The binder covers a mostly helical surface on a transposase from Acinetobacter, possibly a single domain of that protein. The patch combines two tyrosines, a tryptophan and isoleucines with polar and charged side chains, some of them on loops. The binder is an 86-residue helical minibinder that meets it mainly through helices 3 and 4 and the loop between them.

Target sequence: MNNKEFVKELINTVSDEYIDTYQQIYSSTLIDNKIKKDPYWFDALTFYQSLSQKDKETLFKIIKQTTIDSTSTILGIIDGPVSLNQISGDFTLTYTENEKTIILNGDLQDEFLTQITERNSSQ

Starting binder: GLSPERRAEVARELSRVAREYEEIRKMGKGEKKEAERRLFREAAERLNVKPEDVAALALQQSMFLPSDERIAFVFGMVKALREANQ

The predicted pose of the binder on its target:
Amino acid sequence: MNNKEFVKELINTVSDEYIDTYQQIYSSTLIDNKIKKDPYWFDALTFYQSLSQKDKETLFKIIKQTTIDSTSTILGIIDGPVSLNQISGDFTLTYTENEKTIILNGDLQDEFLTQITERNSSQ
Amino acid sequence: GLSPERRAEVARELSRVAREYEEIRKMGKGEKKEAERRLFREAAERLNVKPEDVAALALQQSMFLPSDERIAFVFGMVKALREANQ
Repeated sequence: MNNKEFVKELINTVSDEYIDTYQQIYSSTLIDNKIKKDPYWFDALTFYQSLSQKDKETLFKIIKQTTIDSTSTILGIIDGPVSLNQISGDFTLTYTENEKTIILNGDLQDEFLTQITERNSSQ
Repeated sequence: GLSPERRAEVARELSRVAREYEEIRKMGKGEKKEAERRLFREAAERLNVKPEDVAALALQQSMFLPSDERIAFVFGMVKALREANQ
């Protein structure tokens, strides 16, 4: 595993798999008595069901973009360019497999943005 | 899609898996990771369904879990089904 492979699988997870699963949840979940008792899911599912098909599509474009932007920011925090208040130290992200350890961070945000741009250009 | 009979069977099994997941979440940090992986893998093998047929049912059957654990359960189950279908 290197940083390119890690970023590729991270993008697949957060921008493809998670988004697809949320689309399945919102499009297919029947509002039963269990859901009616949960204020968040009751509001979220009734709101989604009130939307036109075009607005549902727009909503998921917004969700996907927000997910990508948040992931990029987190990677920038781990790499260092994005600062956290009252934290002056450095973060290190390590990956261990088969008793071998490597340092993954340093260029994660840049690699993430590069791969996102490549995916958008190849659609 | 699932037949009504198959959907009911899958929902009952997801409810059982969610109950087991609740107990695993009470474990110590080091024990939890492998127990969760085994639970989802074994459930995916028993269910033998497509991931797209499960997400909504998994949410419904896990509503008794704390809010932060429901989505983790749904994604864990869906991911295990994707892996089982590969």

All structures and outcomes here are computed, not measured, with each change judged by how a structure prediction model rates the interface.

## Trial 1: A56I and R82F

Binder Ala56, on helix 3, rests against the target's Ser28 and Thr29. Binder Arg82, on helix 4, forms a salt bridge with target Glu17 and a hydrogen bond to Thr21. Replacing them with isoleucine and phenylalanine is predicted to diminish binding greatly. The model cannot place the variant reliably, so crowding at 56 and the missing charge at 82 are only possible causes.

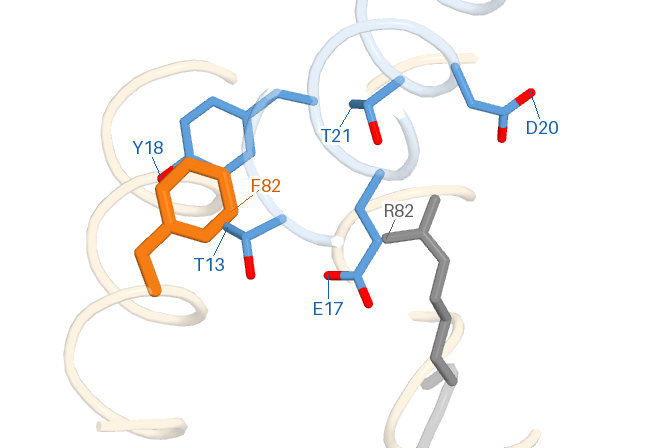
R82F overlaid on the earlier pose near target Glu17 and Thr21, with the old side chain gray, the new one orange and target residues blue. Throughout, dashed lines are the polar contacts of just the one model drawn; the text counts only contacts that most of the models share.

## Trial 2: A56L and R82S

The same binder residues, alanine beside target Ser28 and arginine paired with target Glu17, become leucine and serine. The result is a large predicted loss. Ser82 makes no lasting contact, while Leu56 touches target Ser28 and Leu30 but not Thr29. Binder Gln60 loses its hydrogen bond to the Leu30 backbone, although binder Gln61 gains one to target Lys34. Leucine may displace helix 3 while serine gives up an anchor on helix 4.

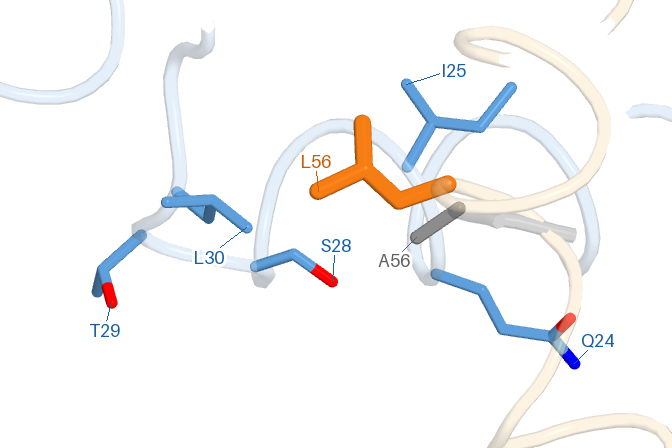
A56L beside target Ser28, Thr29 and Leu30.

## Trial 3: A56V and F75K

Valine replaces binder Ala56 against target Ser28 and Thr29. Lysine replaces binder Phe75, which lies on helix 4 against target Tyr18, Thr21 and Tyr22. This is a much poorer predicted binder, with no dependable pose. A charged chain is plausibly a bad match for the tyrosines, but the branched valine could also be responsible.

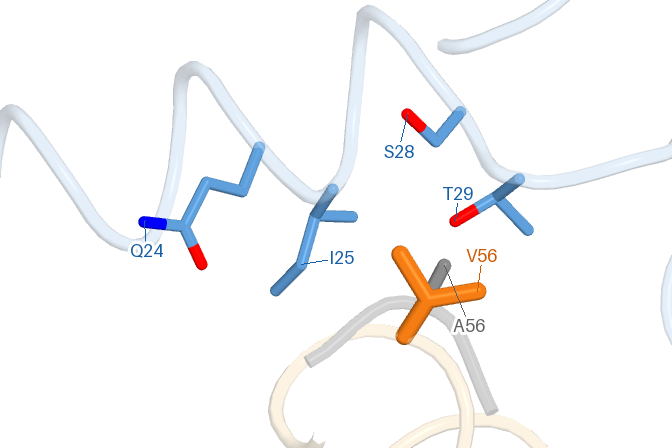
A56V near target Ser28 and Thr29.

## Trial 4: P51Q and A56L

Binder Pro51, on helix 3, only grazes target Gln24. It becomes glutamine, and binder Ala56, against target Ser28 and Thr29, again becomes leucine. The pair is predicted to be deleterious. Gln51 remains peripheral, and Leu56 again trades Thr29 for Leu30. Binder Met63 loses target Trp41, and binder Arg82 loses its hydrogen bond to target Thr21, suggesting that bulk at 56 shifts the interface. The milder loss than in trial 2 hints that Arg82 is worth keeping.

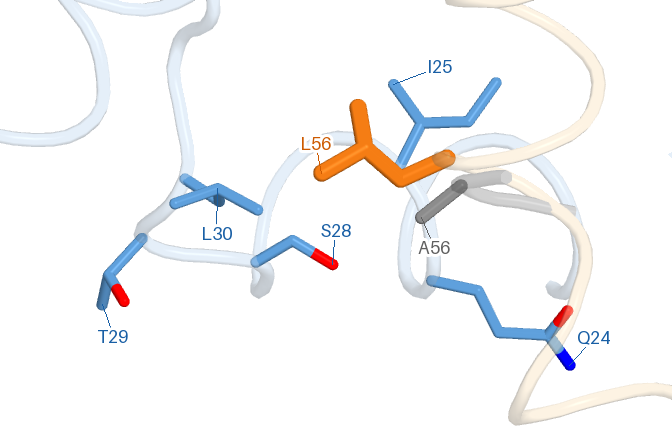
A56L with target Gln24, Ser28, Thr29 and Leu30.

## Trial 5: A55D and R70M

Binder Ala55, on helix 3, lightly brushes target Thr21, Gln24 and Ile25, while binder Arg70, on helix 4, forms a salt bridge with target Asp38. With aspartate and methionine in their places, the design is far inferior by the score. No trustworthy pose emerges. Putting a carboxylate beside Ile25 and removing the partner of Asp38 could each be costly.

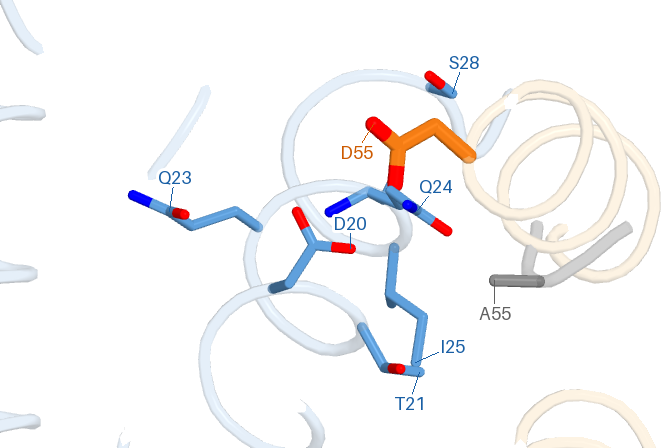
A55D overlaid on the earlier pose near target Thr21, Gln24 and Ile25.

## Trial 6: R70L and V74A

Leucine replaces binder Arg70, the partner of target Asp38. Alanine replaces binder Val74, a helix 4 residue in faint contact with target Thr21 and Ile25. The changes are predicted to be strongly deleterious, and the binder's placement is again uncertain. The missing salt bridge, shared with trial 5, is a reasonable suspect, though neither trial isolates it.

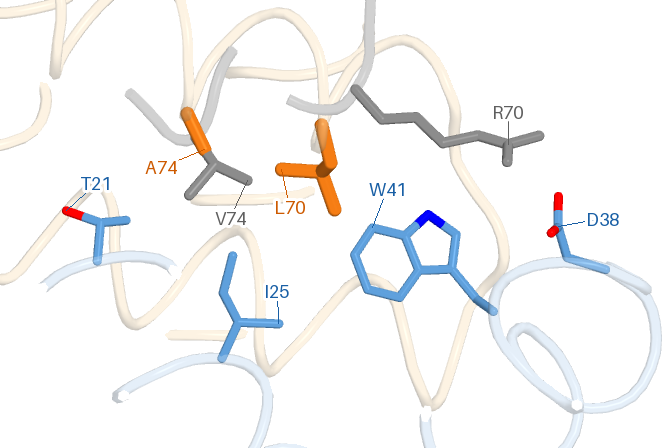
R70L and V74A overlaid on the earlier pose near target Thr21, Ile25, Asp38 and Trp41.

## Trial 7: A56G and K79R

Binder Ala56 gives up the methyl group facing target Ser28 and Thr29. Binder Lys79, on helix 4 and salt-bridged to target Glu17, becomes arginine. Together they are predicted to boost binding, and both enter the running best.

The backbone of Gly56 now hydrogen-bonds to Ser28, and Arg79 keeps the salt bridge. Binder Ala55 settles against target Gln24 and Ile25, and binder Leu59 reaches target Thr29. Glycine usually costs helix stability, but here it seems to allow a closer approach. Arginine may contribute too.

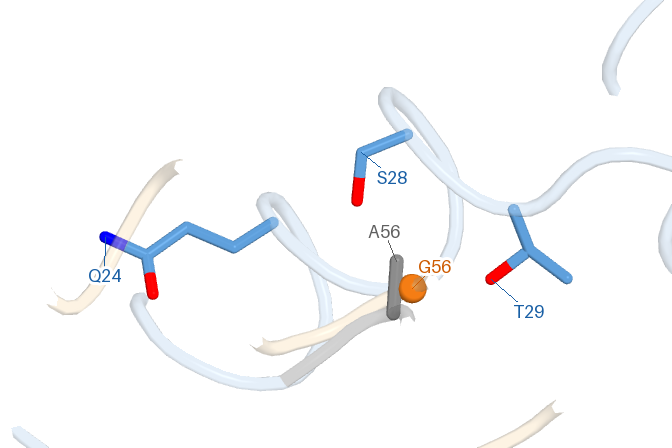
A56G beside target Gln24, Ser28 and Thr29.

## Trial 8: L59Q and F75R

Binder Leu59, on helix 3, contacts target Thr29, Ile35 and Trp41, and binder Phe75 covers target Tyr18, Thr21 and Tyr22. Changing them to glutamine and arginine gives a large predicted loss. Gln59 leaves Ile35 and Trp41, touching Ile25 and Thr29. Arg75 leaves Thr21 and Tyr22 and forms a salt bridge with target Glu17. Binder Ile71 also loses Trp41, and binder Arg70 loses target Asp38. The new ion pair apparently cannot repay the disrupted hydrophobic packing.

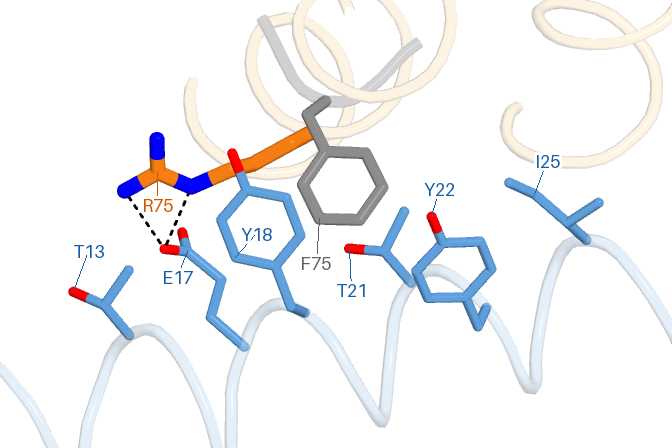
F75R among target Glu17, Tyr18, Thr21 and Tyr22.

## Trial 9: Q60H and R79K

Binder Gln60, on helix 3, lies along target Thr29 and Leu30 and hydrogen-bonds to Asp32 and the Leu30 backbone. It becomes histidine, while binder Arg79, paired with target Glu17, reverts to lysine. The variant is a far poorer predicted binder. His60 keeps the bond to Asp32 and touches target Lys34, but loses the backbone bond. Lys79 now scarcely reaches Glu17. Both may matter, since a rigid ring cannot copy glutamine's geometry and lysine has less reach than arginine.

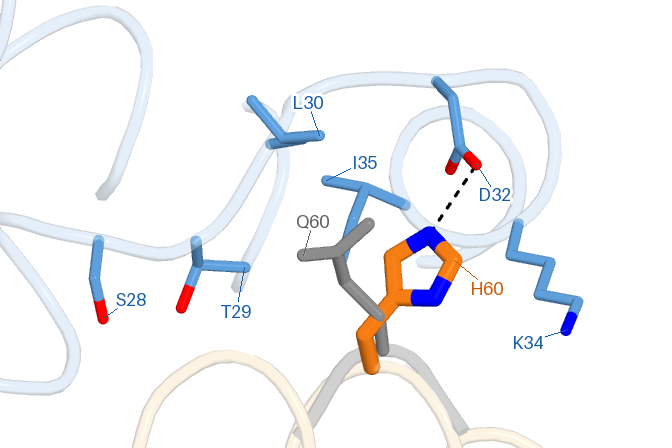
Q60H near target Leu30, Asp32 and Lys34.

## Trial 10: R70N and I71M

Binder Arg70, paired with target Asp38, becomes asparagine, and its neighbor Ile71, against target Trp41, becomes methionine. Predicted binding falls sharply, and the model finds no convincing arrangement. A short, neutral asparagine cannot make the salt bridge, which fits the other losses at 70, but this trial alone does not clear methionine.

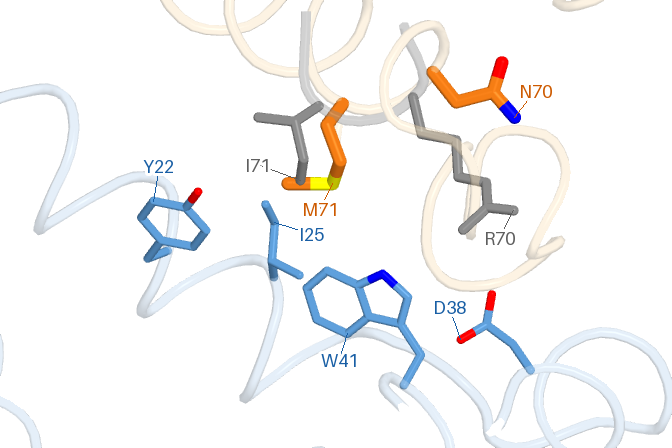
I71M and R70N near target Tyr22, Asp38 and Trp41.

## Trial 11: G56A and Q60H

Binder Gly56, hydrogen-bonded to target Ser28, returns to alanine. Histidine replaces binder Gln60, which bonds to target Leu30 and Asp32. The design is inferior by the score. His60 holds Asp32 and touches target Ile35, again without the Leu30 bond. Ala56 contacts Ser28 and Thr29, but the packing that binder Ala55 and Leu59 gained in trial 7 disappears. This supports the idea that glycine permits the closer fit, though the loss cannot be assigned to either change alone.

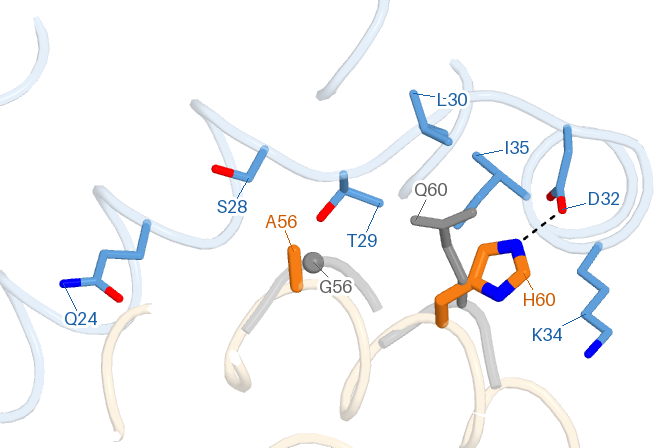
Q60H and G56A along target Ser28, Thr29, Leu30 and Asp32.

## Trial 12: Q61E and V78S

Binder Gln61, on helix 3, is only marginally in contact with target Lys34, and binder Val78, on helix 4, sits against target Thr21. Changing them to glutamate and serine is predicted to be beneficial, and both join the running best.

Glu61 forms a salt bridge with Lys34, while Ser78 hardly touches Thr21. Binder Gln60 gains packing on target Ile35 and binder Arg82 on target Glu17, although Arg82 loses its bond to Thr21 and binder Leu59 leaves target Thr29. The new charge pair is the likeliest explanation, but serine's share is unknown.

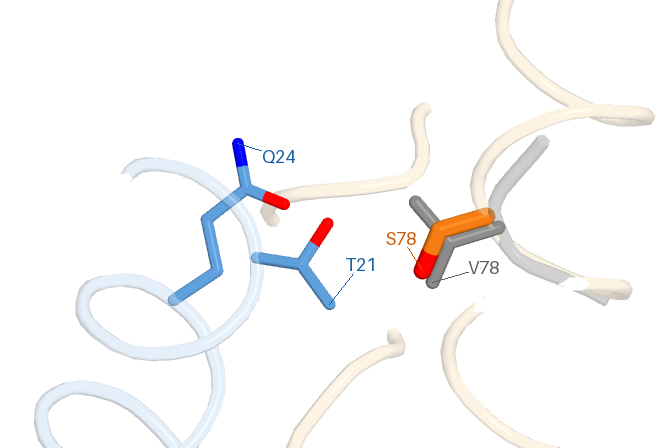
V78S near target Thr21 and Gln24.

## Trial 13: F64P and I71M

Binder Phe64, a loop residue with no persistent target contact, becomes proline. Binder Ile71, against target Tyr22 and Trp41, becomes methionine. The pair is predicted to be neutral and is not kept. Pro64 stays off the target, while Met71 retains both aromatic partners and adds Ile25. This tolerance points toward R70N as the cause of the loss in trial 10.

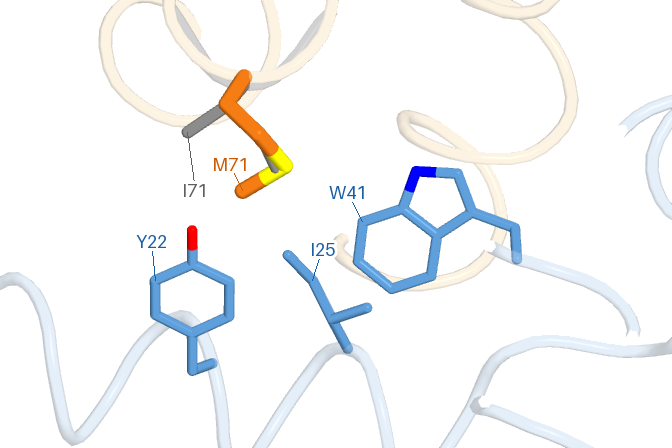
I71M among target Tyr22, Ile25 and Trp41.

## Trial 14: E5A and A8E

Binder Glu5 and Ala8, on helix 1, have no regular contact with the target. Swapping their side chains leaves predicted binding essentially unchanged, and the running best stands. Neither new residue engages the target, so the relocated charge probably goes unfelt.

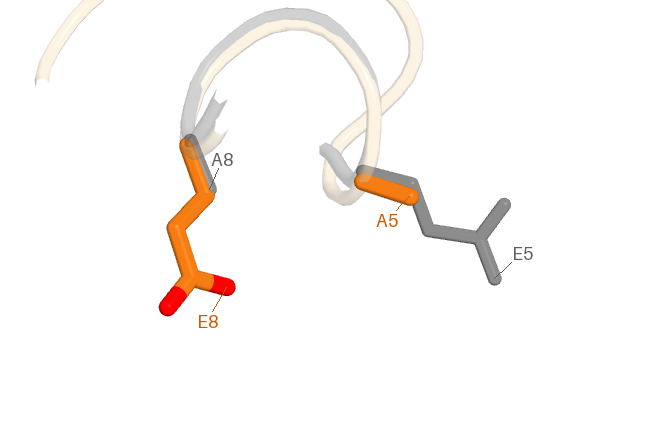
E5A and A8E, with no target residue close enough to draw.

## Trial 15: L57I and A84V

Binder Leu57, on helix 3, and Ala84, on helix 4, also lack stable target contacts. With isoleucine and valine there, the design is about level by the score and is not adopted. Both positions stay out of the interface. A hydrogen bond appears between binder Arg7 and the backbone of target Ser28, without evident benefit.

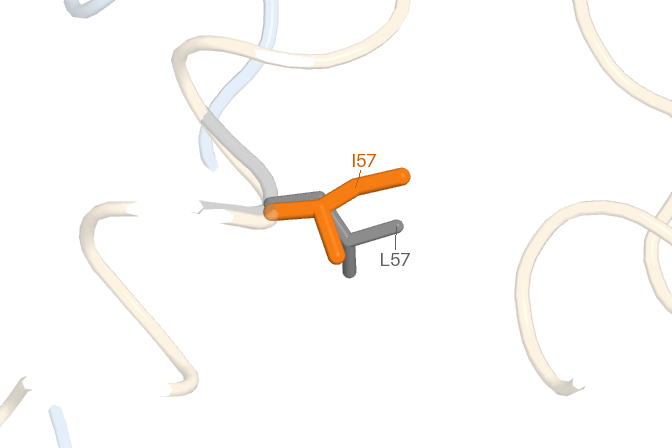
L57I, with no target residue near enough to show.

## Trial 16: R19A and I71M

Binder Arg19, on helix 1 and not engaged with the target, becomes alanine. Methionine again replaces binder Ile71 against target Tyr22 and Trp41. The outcome is neither a predicted gain nor a loss, so neither change is carried forward. Ala19 makes no lasting contact and Met71 keeps both rings, suggesting that either hydrophobic side chain serves at 71.

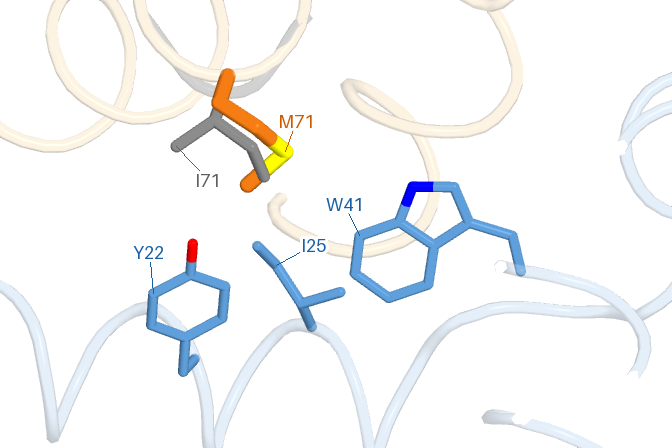
I71M beside target Tyr22, Ile25 and Trp41.

## What the predictions favor

The best design comes from trial 12 and carries A56G, Q61E, V78S and K79R. It is a better predicted binder than the start, with a confidently modelled interface.

Final binder: GLSPERRAEVARELSRVAREYEEIRKMGKGEKKEAERRLFREAAERLNVKPEDVAGLALQESMFLPSDERIAFVFGMSRALREANQ

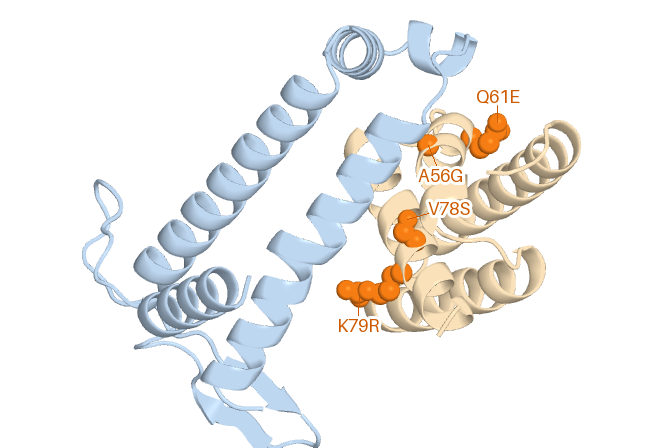
The final complex, with the target pale blue, the binder pale orange and side chains that differ from the start as orange spheres.

The predictions favor a close fit of helix 3, with binder Gly56 against target Ser28 and a small Ala55 against target Gln24 and Ile25. Every variant with valine, leucine or isoleucine at 56 scores lower. They also favor glutamine over histidine at binder position 60, where it bonds to both target Asp32 and the Leu30 backbone.

The target's hydrophobic patch appears to want nonpolar partners: binder Leu59 and Met63 on Ile35 and Trp41, isoleucine or methionine at 71 on Tyr22 and Trp41, and Phe75 on Tyr18. Around it, the model prefers complementary charges, with binder Arg70 facing target Asp38, Arg79 and Arg82 facing Glu17, and Glu61 facing Lys34.

Because changes were made in pairs, these individual preferences remain inferences. The predictions argue against bulk at binder position 56, aspartate at 55, polar or charged side chains at 59 and 75, and removing the positive charge at 70 or 82. The tested positions that lie off the interface offer no predicted gain.